# Sequence Changes in a Minibinder Against a GAF Domain

The most distinctive feature of the chosen site is a phenylalanine at the end of a short helix, an exposed aromatic ring beside a lysine. It belongs to a GAF domain-containing protein from Gammaproteobacteria; GAF domains are a widespread family, many of which bind small molecules. The binder was a minibinder of 78 residues. Nothing was measured in the laboratory: the structures were computed, and each effect was called from a prediction model's own judgement of the interface. Whether any of these designs really binds is unknown.

Target sequence: MPFKQLANHQQDLTAELNAIAQQFGLHSLLIMESTPETMIVFAANQQPIYNAGDAGPKSVQPGCHELYCERVVDTQSPLLVADAAADEEWRGNEDLVKFGLGVYYGLPIMHRGEAIGTVCALNDKAFDFAEGEPSAIERLNQLKLRIEQLL

Starting design: DINFGRFGFMYDALEKVEEMIENGEEINIEQFLRFLKNALEYLEEEEKDEVKDEDELEAVRYLIKRTKKLIKKLEKLQ

Folding the sequences together gives this model.
């Protein structure tokens, strides 16, 4: 299991998530593991919603809406959702409905040509991920590459 | 004993907020208040329109009271 390779780095990666969240004022910074039926929190910044080990069902399970990170894994591509509440596709998303997290940017963690997880940010307020030097997109890409090098 | 059922995620989140405050952790008060106010809105909507079960109603009403108490607590810390 590729995420077993990361276990010894969890504390350092959590510290990086906290640093990014603090730098940009973002609500949640997560590293997620993908399984066939669930997304699992591998690491999270300091915030009230997500804890390492938490699991969320994918839409393949009955009655479950598509997760932001599920889309990133399935497409093996970045996802930007600027305002889920204004998007017919994302309006029923659990993170939005339950927590008000309607702003999302996520990147796939690739291993041997497959997306095995994500590095992502969620926010409760509008946020420009491309603004600044470095931008949040640039910092998240750097973290994604760091994680991939540890695999 | 309250059965939180599908609202267990909210119970856990409120427990975490209380624990972080009790442990003296440095938190972003404004951000945590926004989370709590959104949680209250979600719970009040569930209470009004979605809850069909007496156990769920008991859980939601408990969580509403607890969320309101935490909001007031954090507002005093600002």
């Amino acid at each position: 299991m590729p995420f077993k390779q990361l276990a010894n780095h969890q504390q350092d990666l959590t510290a990086e998530l906290n640093a990014i969240a603090q730098q940009f004022g973002l609500h949640s910074l997560l590293i997620m593991e993908s399984t066939p039926e669930t997304m699992i929190v591998f690491a999270a910044n300091q915030q009230p919603i997500y804890n390492a080990g938490d699991a969320g069902p994918k839409s393949v399970q009955p009655g479950c809406h598509e997760l932001y990170c599920e889309r990133v894994v399935d497409t093996q591509s970045p996802l930007l959702v600027a305002d889920a509440a204004a998007d017919e596709e994302w309006r029923g998303n659990e993170d939005l409905v339950k927590f008000g997290l309607g702003v999302y940017y996520g990147l796939p963690i690739m291993h041997r040509g497959e997306a095995i997880g994500t590095v992502c940010a969620l926010n409760d307020k509008a946020f420009d991920f491309a603004e600044g030097e470095p931008s949040a997109i640039e910092r998240l890409n750097q973290l994604k590459l760091r994680i991939e090098q540890l695999l | 004993d309250i059965n939180f059922g599908r609202f267990g995620f909210m119970y856990d989140a409120l427990e975490k907020v209380e624990e972080m405050i009790e442990n003296g952790e440095e938190i972003n008060i404004e951000q945590f208040l926004r989370f709590l106010k959104n949680a209250l809105e979600y719970l009040e909507e569930e209470e009004k329109d979605e809850v069909k079960d007496e156990d769920e109603l008991e859980a939601v009403r408990y969580l509403i009271k607890r969320t309101k108490k935490l909001i007031k607590k954090l507002e005093k810390l600002q």

The aromatic residue is F99 of the target, and the lysine is K98. Around them lie the rest of the helix (D95 to V97), the loop from Q46 to N51, H27 on a strand, and the loop residues D124 and K125. The starting binder met this surface with two helices. On helix 1, F9 lay against K98 and F99, while K16 hydrogen-bonded to N51 and to the backbone of Q47 and Y50. On helix 2, F32 and F35 covered P48, R34 formed a salt bridge with D124, and Y42 rested on V97 and K98. Each round below was made from the working design, the best found so far.

## 1. Round 1: F9→I, E25→K, R34→S, Y42→E

Four binder residues were replaced. F9 on helix 1 touched target K98 and F99; E25, in the loop between the helices, hydrogen-bonded to Q46; R34 on helix 2 paired with D124 and lay along K125; and Y42, further along helix 2, covered V97 and K98. Under these replacements, the interface with the target was predicted to become much weaker, and the starting design remained the working design. The model could not place the altered binder reliably, so no new contacts can be described. One likely cost is at R34, since serine has no charge to pair with D124.

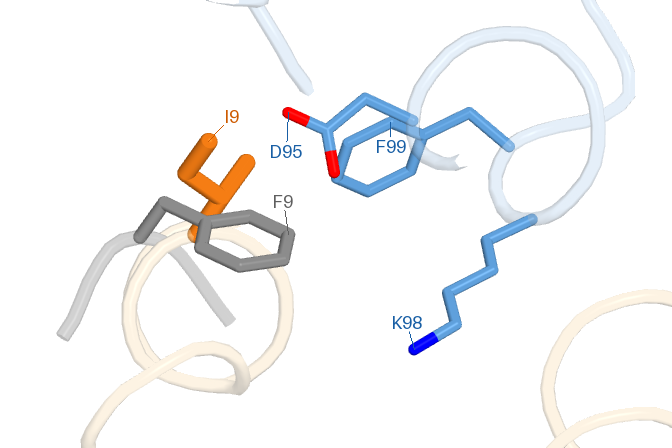
F9→I near target residues D95, K98 and F99, with the old side chain in gray, the new one in orange and the target's residues in blue. Dashes in these pictures mark polar contacts in a single prediction; only those that persist from model to model count as bonds in the text.

## 2. Round 2: Q31→L, N38→R

Both replacements were on helix 2. Q31 lay against target H27, and the side chain of N38 hydrogen-bonded to the backbone of F99. Carrying L31 and R38, the binder was predicted to be a stronger binder than the working design, and both replacements were carried forward. L31 kept the contact with H27, R38 lay against F99 and G100, and the backbone of E26 gained a hydrogen bond to Q46. The longer arginine probably covered more of the target than asparagine had, though the round does not separate the two replacements.

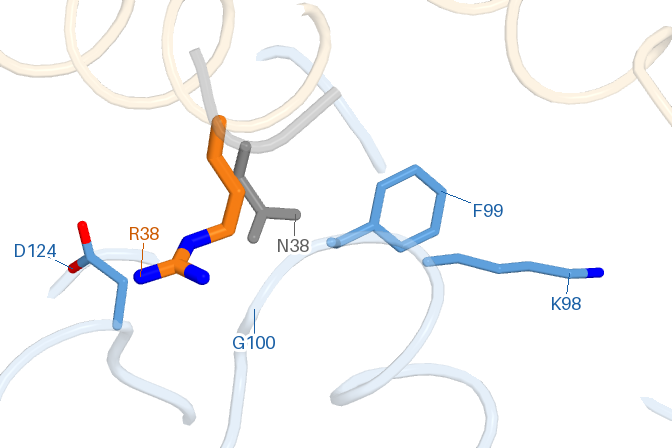
N38→R near target residues K98, F99, G100 and D124.

## 3. Round 3: A13→S, E26→Y, F35→N, R38→F

A13 on helix 1 made only marginal contact with target P48. E26 in the loop held Q46 through its backbone. On helix 2, F35 was buried against P48, I49 and F99, and R38 lay over F99 and G100. Following these four replacements, the complex with the target was predicted to be much less stable, and the working design stood. No trustworthy arrangement was obtained for the new side chains. Asparagine at 35 probably suited its apolar neighbours poorly, but the other three replacements may have contributed.

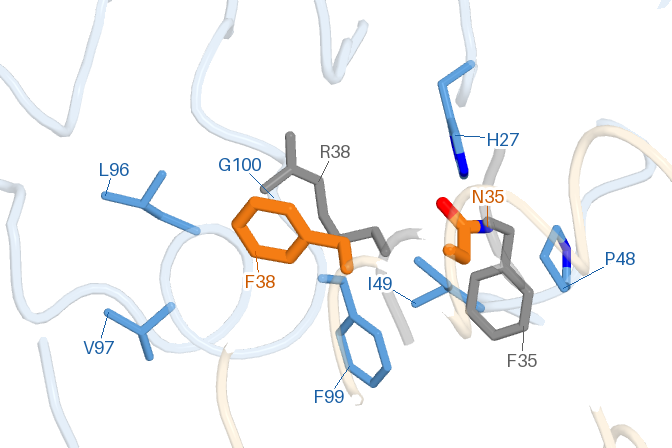
R38→F and F35→N near target residues H27, P48, I49, L96, V97, F99 and G100.

## 4. Round 4: M20→K, L31→Q, F32→N, Y42→R

M20 on helix 1 touched target Q46. The other three residues were on helix 2: L31 against H27, F32 against Q47 and P48, and Y42 against K98. Under these replacements, the interface with the target was predicted to become much weaker, and none was kept. The new contacts could not be read with any confidence. Q31 had already been present in the starting design, so it seems unlikely to account for the whole loss; replacing the aromatic F32 with a small polar residue beside P48 is a more plausible contributor.

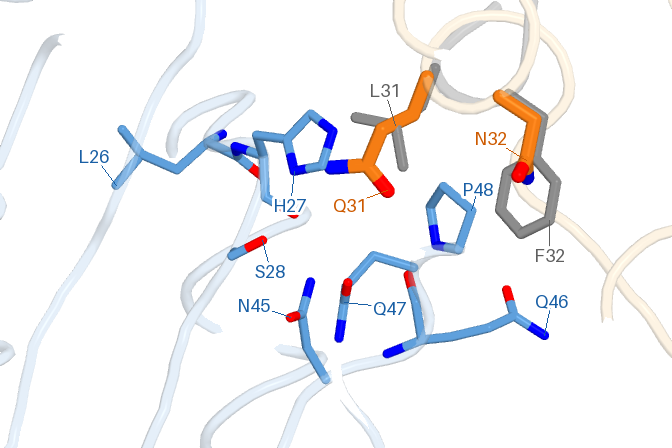
L31→Q and F32→N, laid onto the earlier design's pose, near target residues L26, H27, S28, N45, Q46, Q47 and P48.

## 5. Round 5: F9→M, F35→Y

F9 on helix 1 touched target K98 and F99, and F35 on helix 2 touched P48, I49 and F99. Carrying M9 and Y35, the binder was predicted to be a much weaker binder than the working design, which was therefore retained. M9 kept F99 but lost K98, Y35 kept all three of its neighbours, and the backbone of R6 gained a hydrogen bond to K98. These contacts do not explain so large a drop. The hydroxyl that tyrosine adds in apolar surroundings is one possible cost.

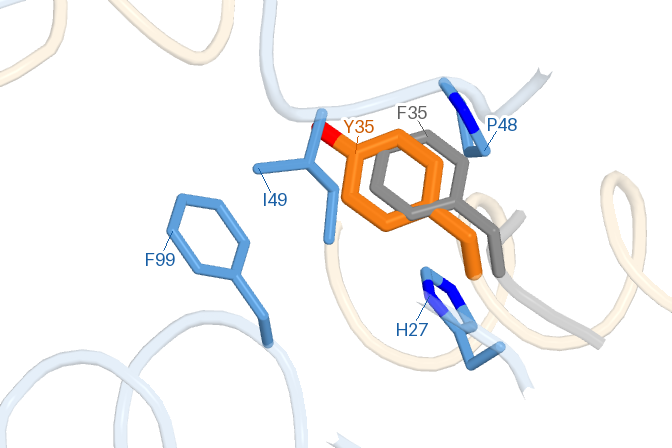
F35→Y near target residues H27, P48, I49 and F99.

## 6. Round 6: M20→Y, N28→Q, L31→G, F32→W

M20 on helix 1 lay on target Q46, which N28 in the loop scarcely reached. On helix 2, L31 covered H27, and F32 covered Q47 and P48. Following these replacements, the complex with the target was predicted to be much less stable, and the working design was unchanged. The predicted placement was too uncertain to interpret. Glycine has no side chain with which to cover H27, which may be part of the loss.

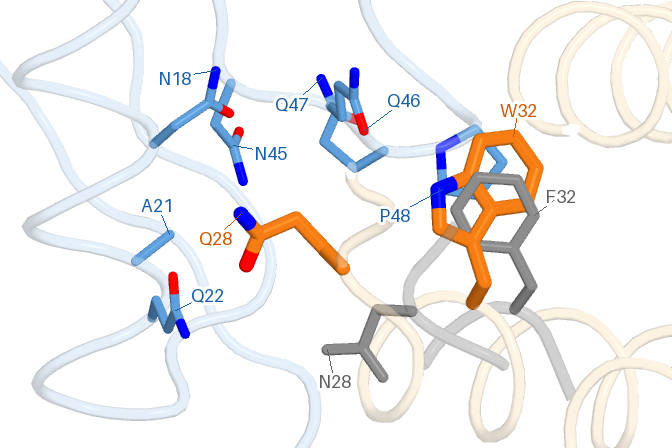
F32→W and N28→Q near target residues N18, A21, Q22, N45, Q46, Q47 and P48.

## 7. Round 7: A13→M, K16→V, F32→V, Y42→T

On helix 1, A13 grazed target P48, while the side chain of K16 hydrogen-bonded to N51 and to the backbone of Q47 and Y50, and also lay against P48 and N51. On helix 2, F32 covered Q47 and P48, and Y42 covered K98. Under these replacements, the interface with the target was predicted to become much weaker, and all four were dropped. The model settled on no dependable pose. Valine cannot form the hydrogen bonds that K16 made, a probable but unisolated cause.

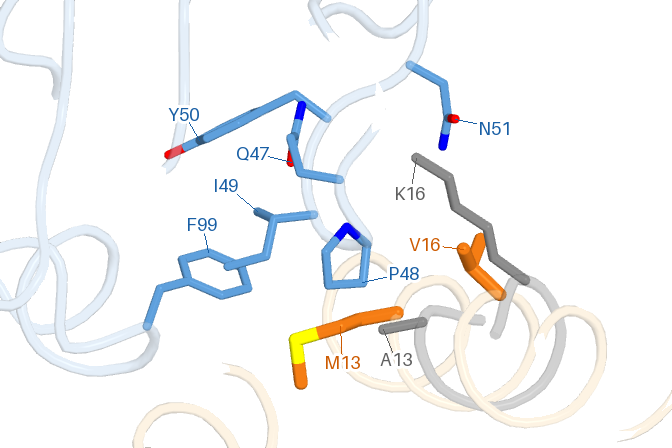
K16→V and A13→M near target residues Q47, P48, I49, Y50, N51 and F99.

## 8. Round 8: K16→E, E25→K

K16 on helix 1 held N51 and the backbone of Q47 and Y50 of the target by hydrogen bonds. E25 in the loop now had only slight contact with Q46. Carrying E16 and K25, the binder was predicted to be a much weaker binder than the working design, which was kept. Again the new contacts were left unresolved. Reversing the charge at 16 probably disrupted the hydrogen bonds there, although K25 was changed in the same step.

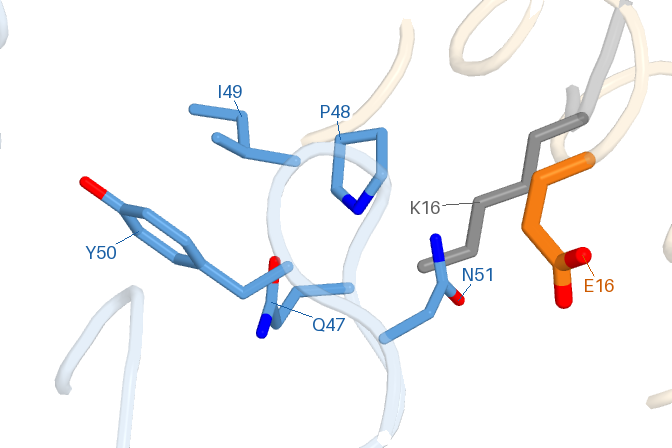
K16→E near target residues Q47, P48, I49, Y50 and N51.

## 9. Round 9: V17→I, L31→R, R34→Y, Y42→R

V17 on helix 1 had slight contact with target P48. On helix 2, L31 lay on H27, R34 paired with D124 and lay along K125, and Y42 lay on K98. Following these replacements, the complex with the target was predicted to be much less stable, and the working design carried over. No pose was firm enough to show what the new residues touched. Tyrosine, like the serine of Round 1, could not preserve the salt bridge with D124, which may explain part of the result.

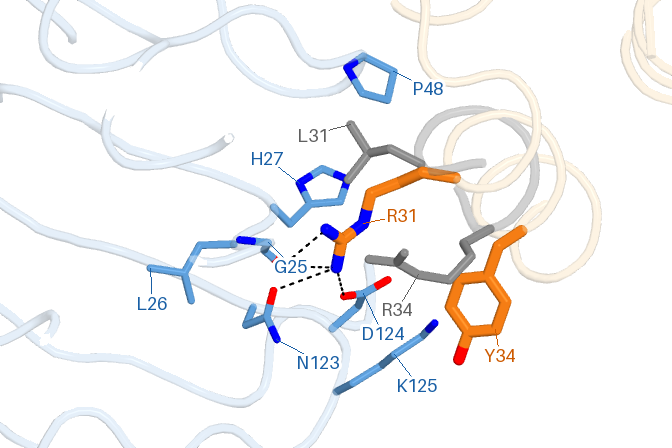
L31→R and R34→Y near target residues G25, L26, H27, P48, N123, D124 and K125.

## 10. Round 10: F9→I, E25→L, R34→I, R38→Q

F9 on helix 1 touched target K98 and F99, and E25 in the loop just reached Q46. On helix 2, R34 paired with D124, and R38 covered F99 and G100. Under these replacements, the interface with the target was predicted to become much weaker, and the working design was not altered. The variant's contacts remained undetermined. Isoleucine at 34 again removed the charge facing D124, a likely contributor that the other three replacements leave unproven.

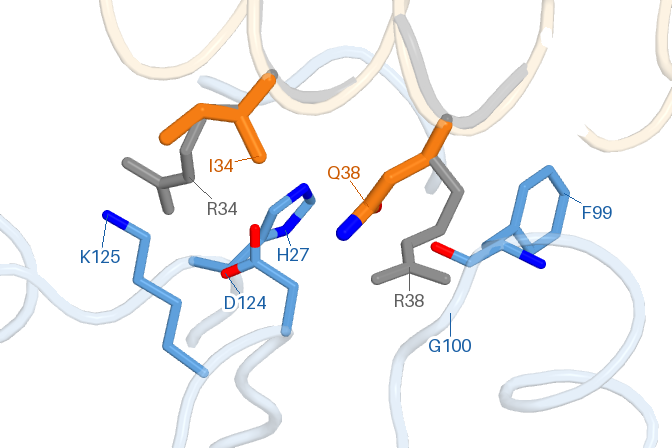
R38→Q and R34→I, laid onto the earlier design's pose, near target residues H27, F99, G100, D124 and K125.

## 11. Round 11: F9→D, E25→L

F9 on helix 1 lay against target K98 and F99, and E25 in the loop made slight contact with Q46. Carrying D9 and L25, the binder was predicted to be a weaker binder than the working design, and neither replacement was kept. D9 formed a salt bridge with K98 but sat close to the like charge of E94. The backbone of R6 gained a hydrogen bond to K98, M10 moved onto F99, and L25 touched Q46 as slightly as before. The new salt bridge probably did not repay the apolar contact that F9 had made with F99.

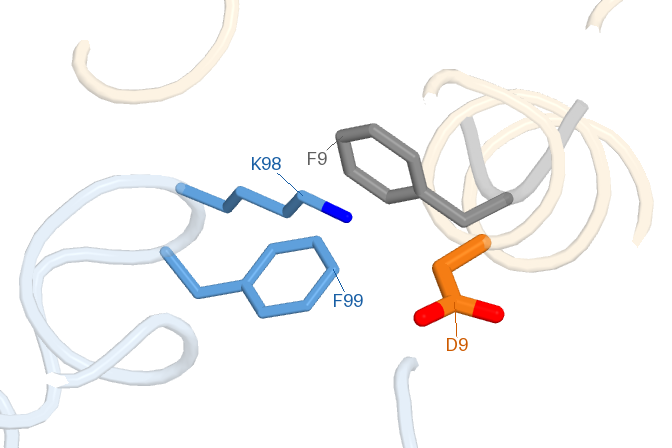
F9→D near target residues K98 and F99.

## 12. Round 12: M10→W, L31→N

M10 on helix 1 had no steady contact with the target, and L31 on helix 2 lay against H27. Following these replacements, the complex with the target was predicted to be much less stable, and the working design was retained. W10 reached F99 and N31 still touched H27, but F9 exchanged K98 for I49, Y42 lost K98, and the backbone hydrogen bond from E26 to Q46 disappeared. The bulk of tryptophan may have disturbed its surroundings, though N31 could also have contributed.

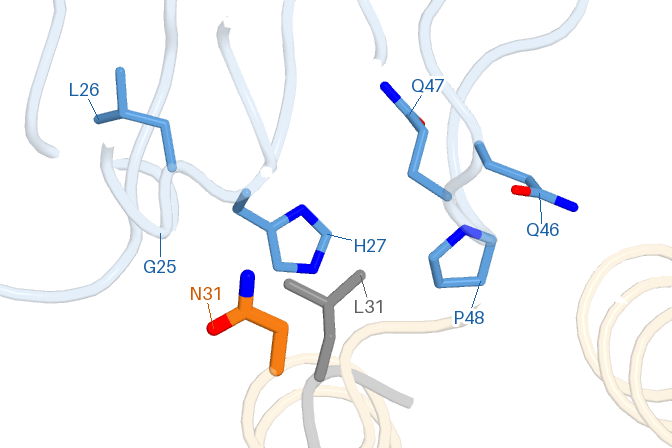
L31→N near target residues G25, L26, H27, Q46, Q47 and P48.

## 13. Round 13: K16→S, M20→T, L31→H, Y42→E

On helix 1, K16 hydrogen-bonded to N51 and to the backbone of Q47 and Y50 of the target, and M20 lay on Q46. On helix 2, L31 lay on H27 and Y42 on K98. Under these replacements, the interface with the target was predicted to become much weaker, so the working design persisted. The prediction gave no clear view of the new contacts. Serine is probably too short to replace the reach of K16, but three other contact residues changed with it.

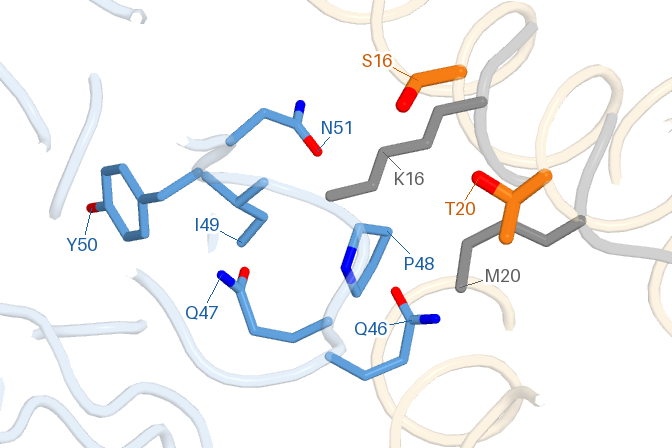
K16→S and M20→T near target residues Q46, Q47, P48, I49, Y50 and N51.

## 14. Round 14: K16→E, E25→D

K16 on helix 1 held N51 and the backbone of Q47 and Y50 of the target, while E25 in the loop lightly touched Q46. Carrying E16 and D25, the binder was predicted to be a much weaker binder than the working design, which continued unchanged. This time the contacts could be read: E16 lay against N51 but made none of the lysine's hydrogen bonds, D25 touched Q46 as lightly as E25 had, and the backbone of E26 lost its bond to Q46. The change of charge at 16 is the likelier cause, since position 25 hardly altered.

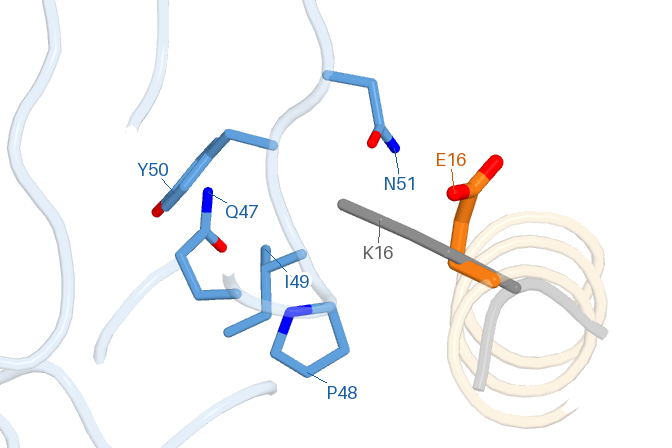
K16→E near target residues Q47, P48, I49, Y50 and N51.

## 15. Round 15: F9→M, E15→Q

Both replacements were on helix 1. F9 touched target K98 and F99, whereas E15 had no steady contact. Following these replacements, the complex with the target was predicted to be more stable, and M9 and Q15 entered the working design. M9 kept F99 and gave up K98, M10 also came to lie on F99, and Q15 remained without steady contact. Two flexible, apolar methionines probably suited the aromatic ring of F99. M9 had also been present in the failed Round 5, which shifts suspicion there towards Y35.

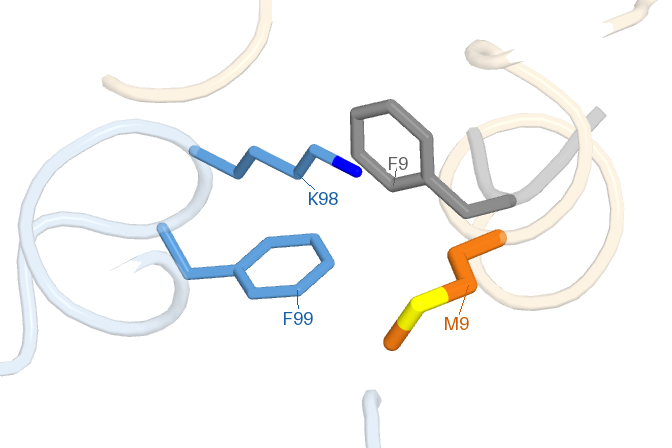
F9→M near target residues K98 and F99.

## 16. Round 16: M10→E, D12→N, E19→R, A39→L

M10 on helix 1 lay on target F99. D12 and E19, also on helix 1, and A39 on helix 2 had no steady contact. Under these replacements, the interface with the target was predicted to become stronger, and all four were carried forward. E10 formed a salt bridge with K98, L39 lay on F99, and the backbone of R6 gained a hydrogen bond to K98; N12 and R19 touched nothing steadily. The opposite charges of E10 and K98 offer a plausible reason, but the gain cannot be divided among the four.

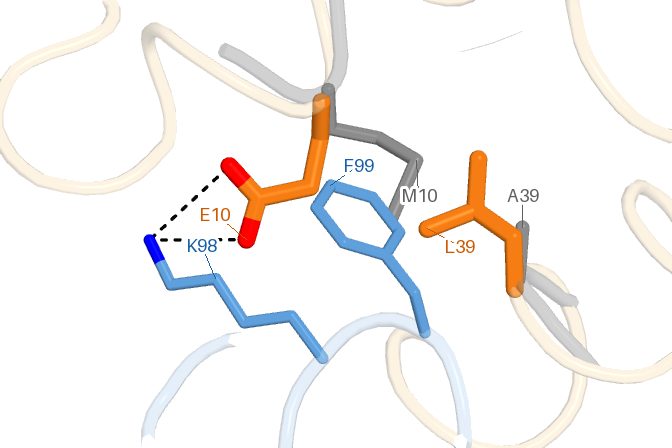
M10→E and A39→L near target residues K98 and F99.

## 17. Round 17: E26→A, L39→E

E26 in the loop hydrogen-bonded to target Q46 through its backbone, and L39 on helix 2 lay on F99. Carrying A26 and E39, the binder was predicted to be no different a binder from the working design, which was left as it was. A26 kept the backbone bond, E39 still lay against F99, A13 gained contact with F99, and R38 hydrogen-bonded to the backbone of K98. Because the bond at 26 comes from the backbone, losing the glutamate side chain probably mattered little.

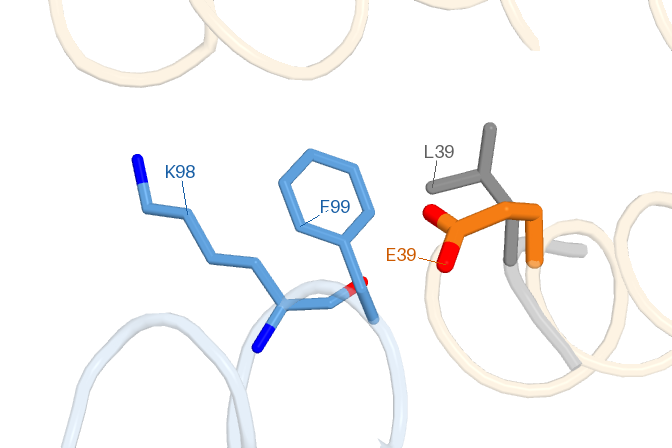
L39→E near target residues K98 and F99.

## The final design

The working design left by Round 16 was the best overall, and it was predicted to be a far stronger binder than the starting design. It carried F9→M, M10→E, D12→N, E15→Q, E19→R, Q31→L, N38→R and A39→L.

Final design: DINFGRFGMEYNALQKVERMIENGEEINIELFLRFLKRLLEYLEEEEKDEVKDEDELEAVRYLIKRTKKLIKKLEKLQ

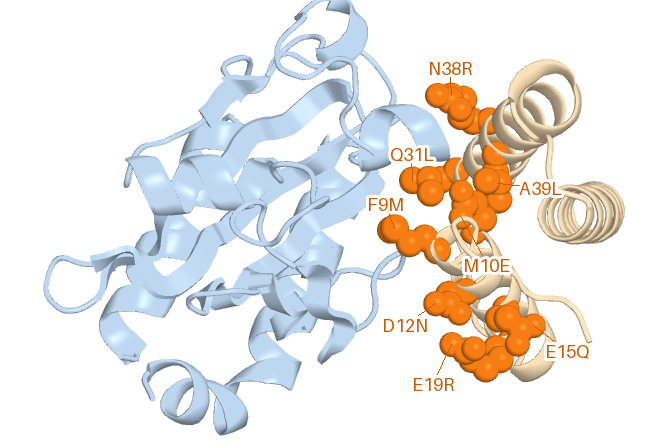
The whole final complex, with the target in pale blue, the binder in pale orange, and the side chains that differ from the start shown as orange spheres.

## What this target wants from a binder

The predictions favored a binder that pairs apolar cover with a few well-placed charges. Against the loop from Q47 to N51, position 16 appeared to need lysine: valine, serine and glutamate all accompanied large losses, and glutamate did so twice. Facing D124, position 34 favored arginine, and every uncharged substitute fell in a losing round.

P48 and its neighbours favored phenylalanine at 32 and 35. Even tyrosine at 35 was part of a large loss, as were tryptophan and valine at 32. Near H27, leucine at 31 belonged to an improvement, and no later substitute did. M20 and Y42 also seemed best left alone, but they were only ever changed in groups of four, so their individual weight remains uncertain.

Around K98 and F99, the predictions favored methionine at 9, glutamate at 10 and arginine at 38. Aspartate at 9 and tryptophan at 10 were in losing rounds, as were phenylalanine and glutamine at 38. Position 39 accepted leucine or glutamate, and position 26 glutamate or alanine, at least when the two were changed together.

The changes to avoid, then, are removing or reversing the charge at 16, neutralizing 34, and placing polar groups among the apolar contacts at 35. Most of these lessons rest on replacements made together, so they are best read as strong suggestions from a model, not as effects proven one residue at a time.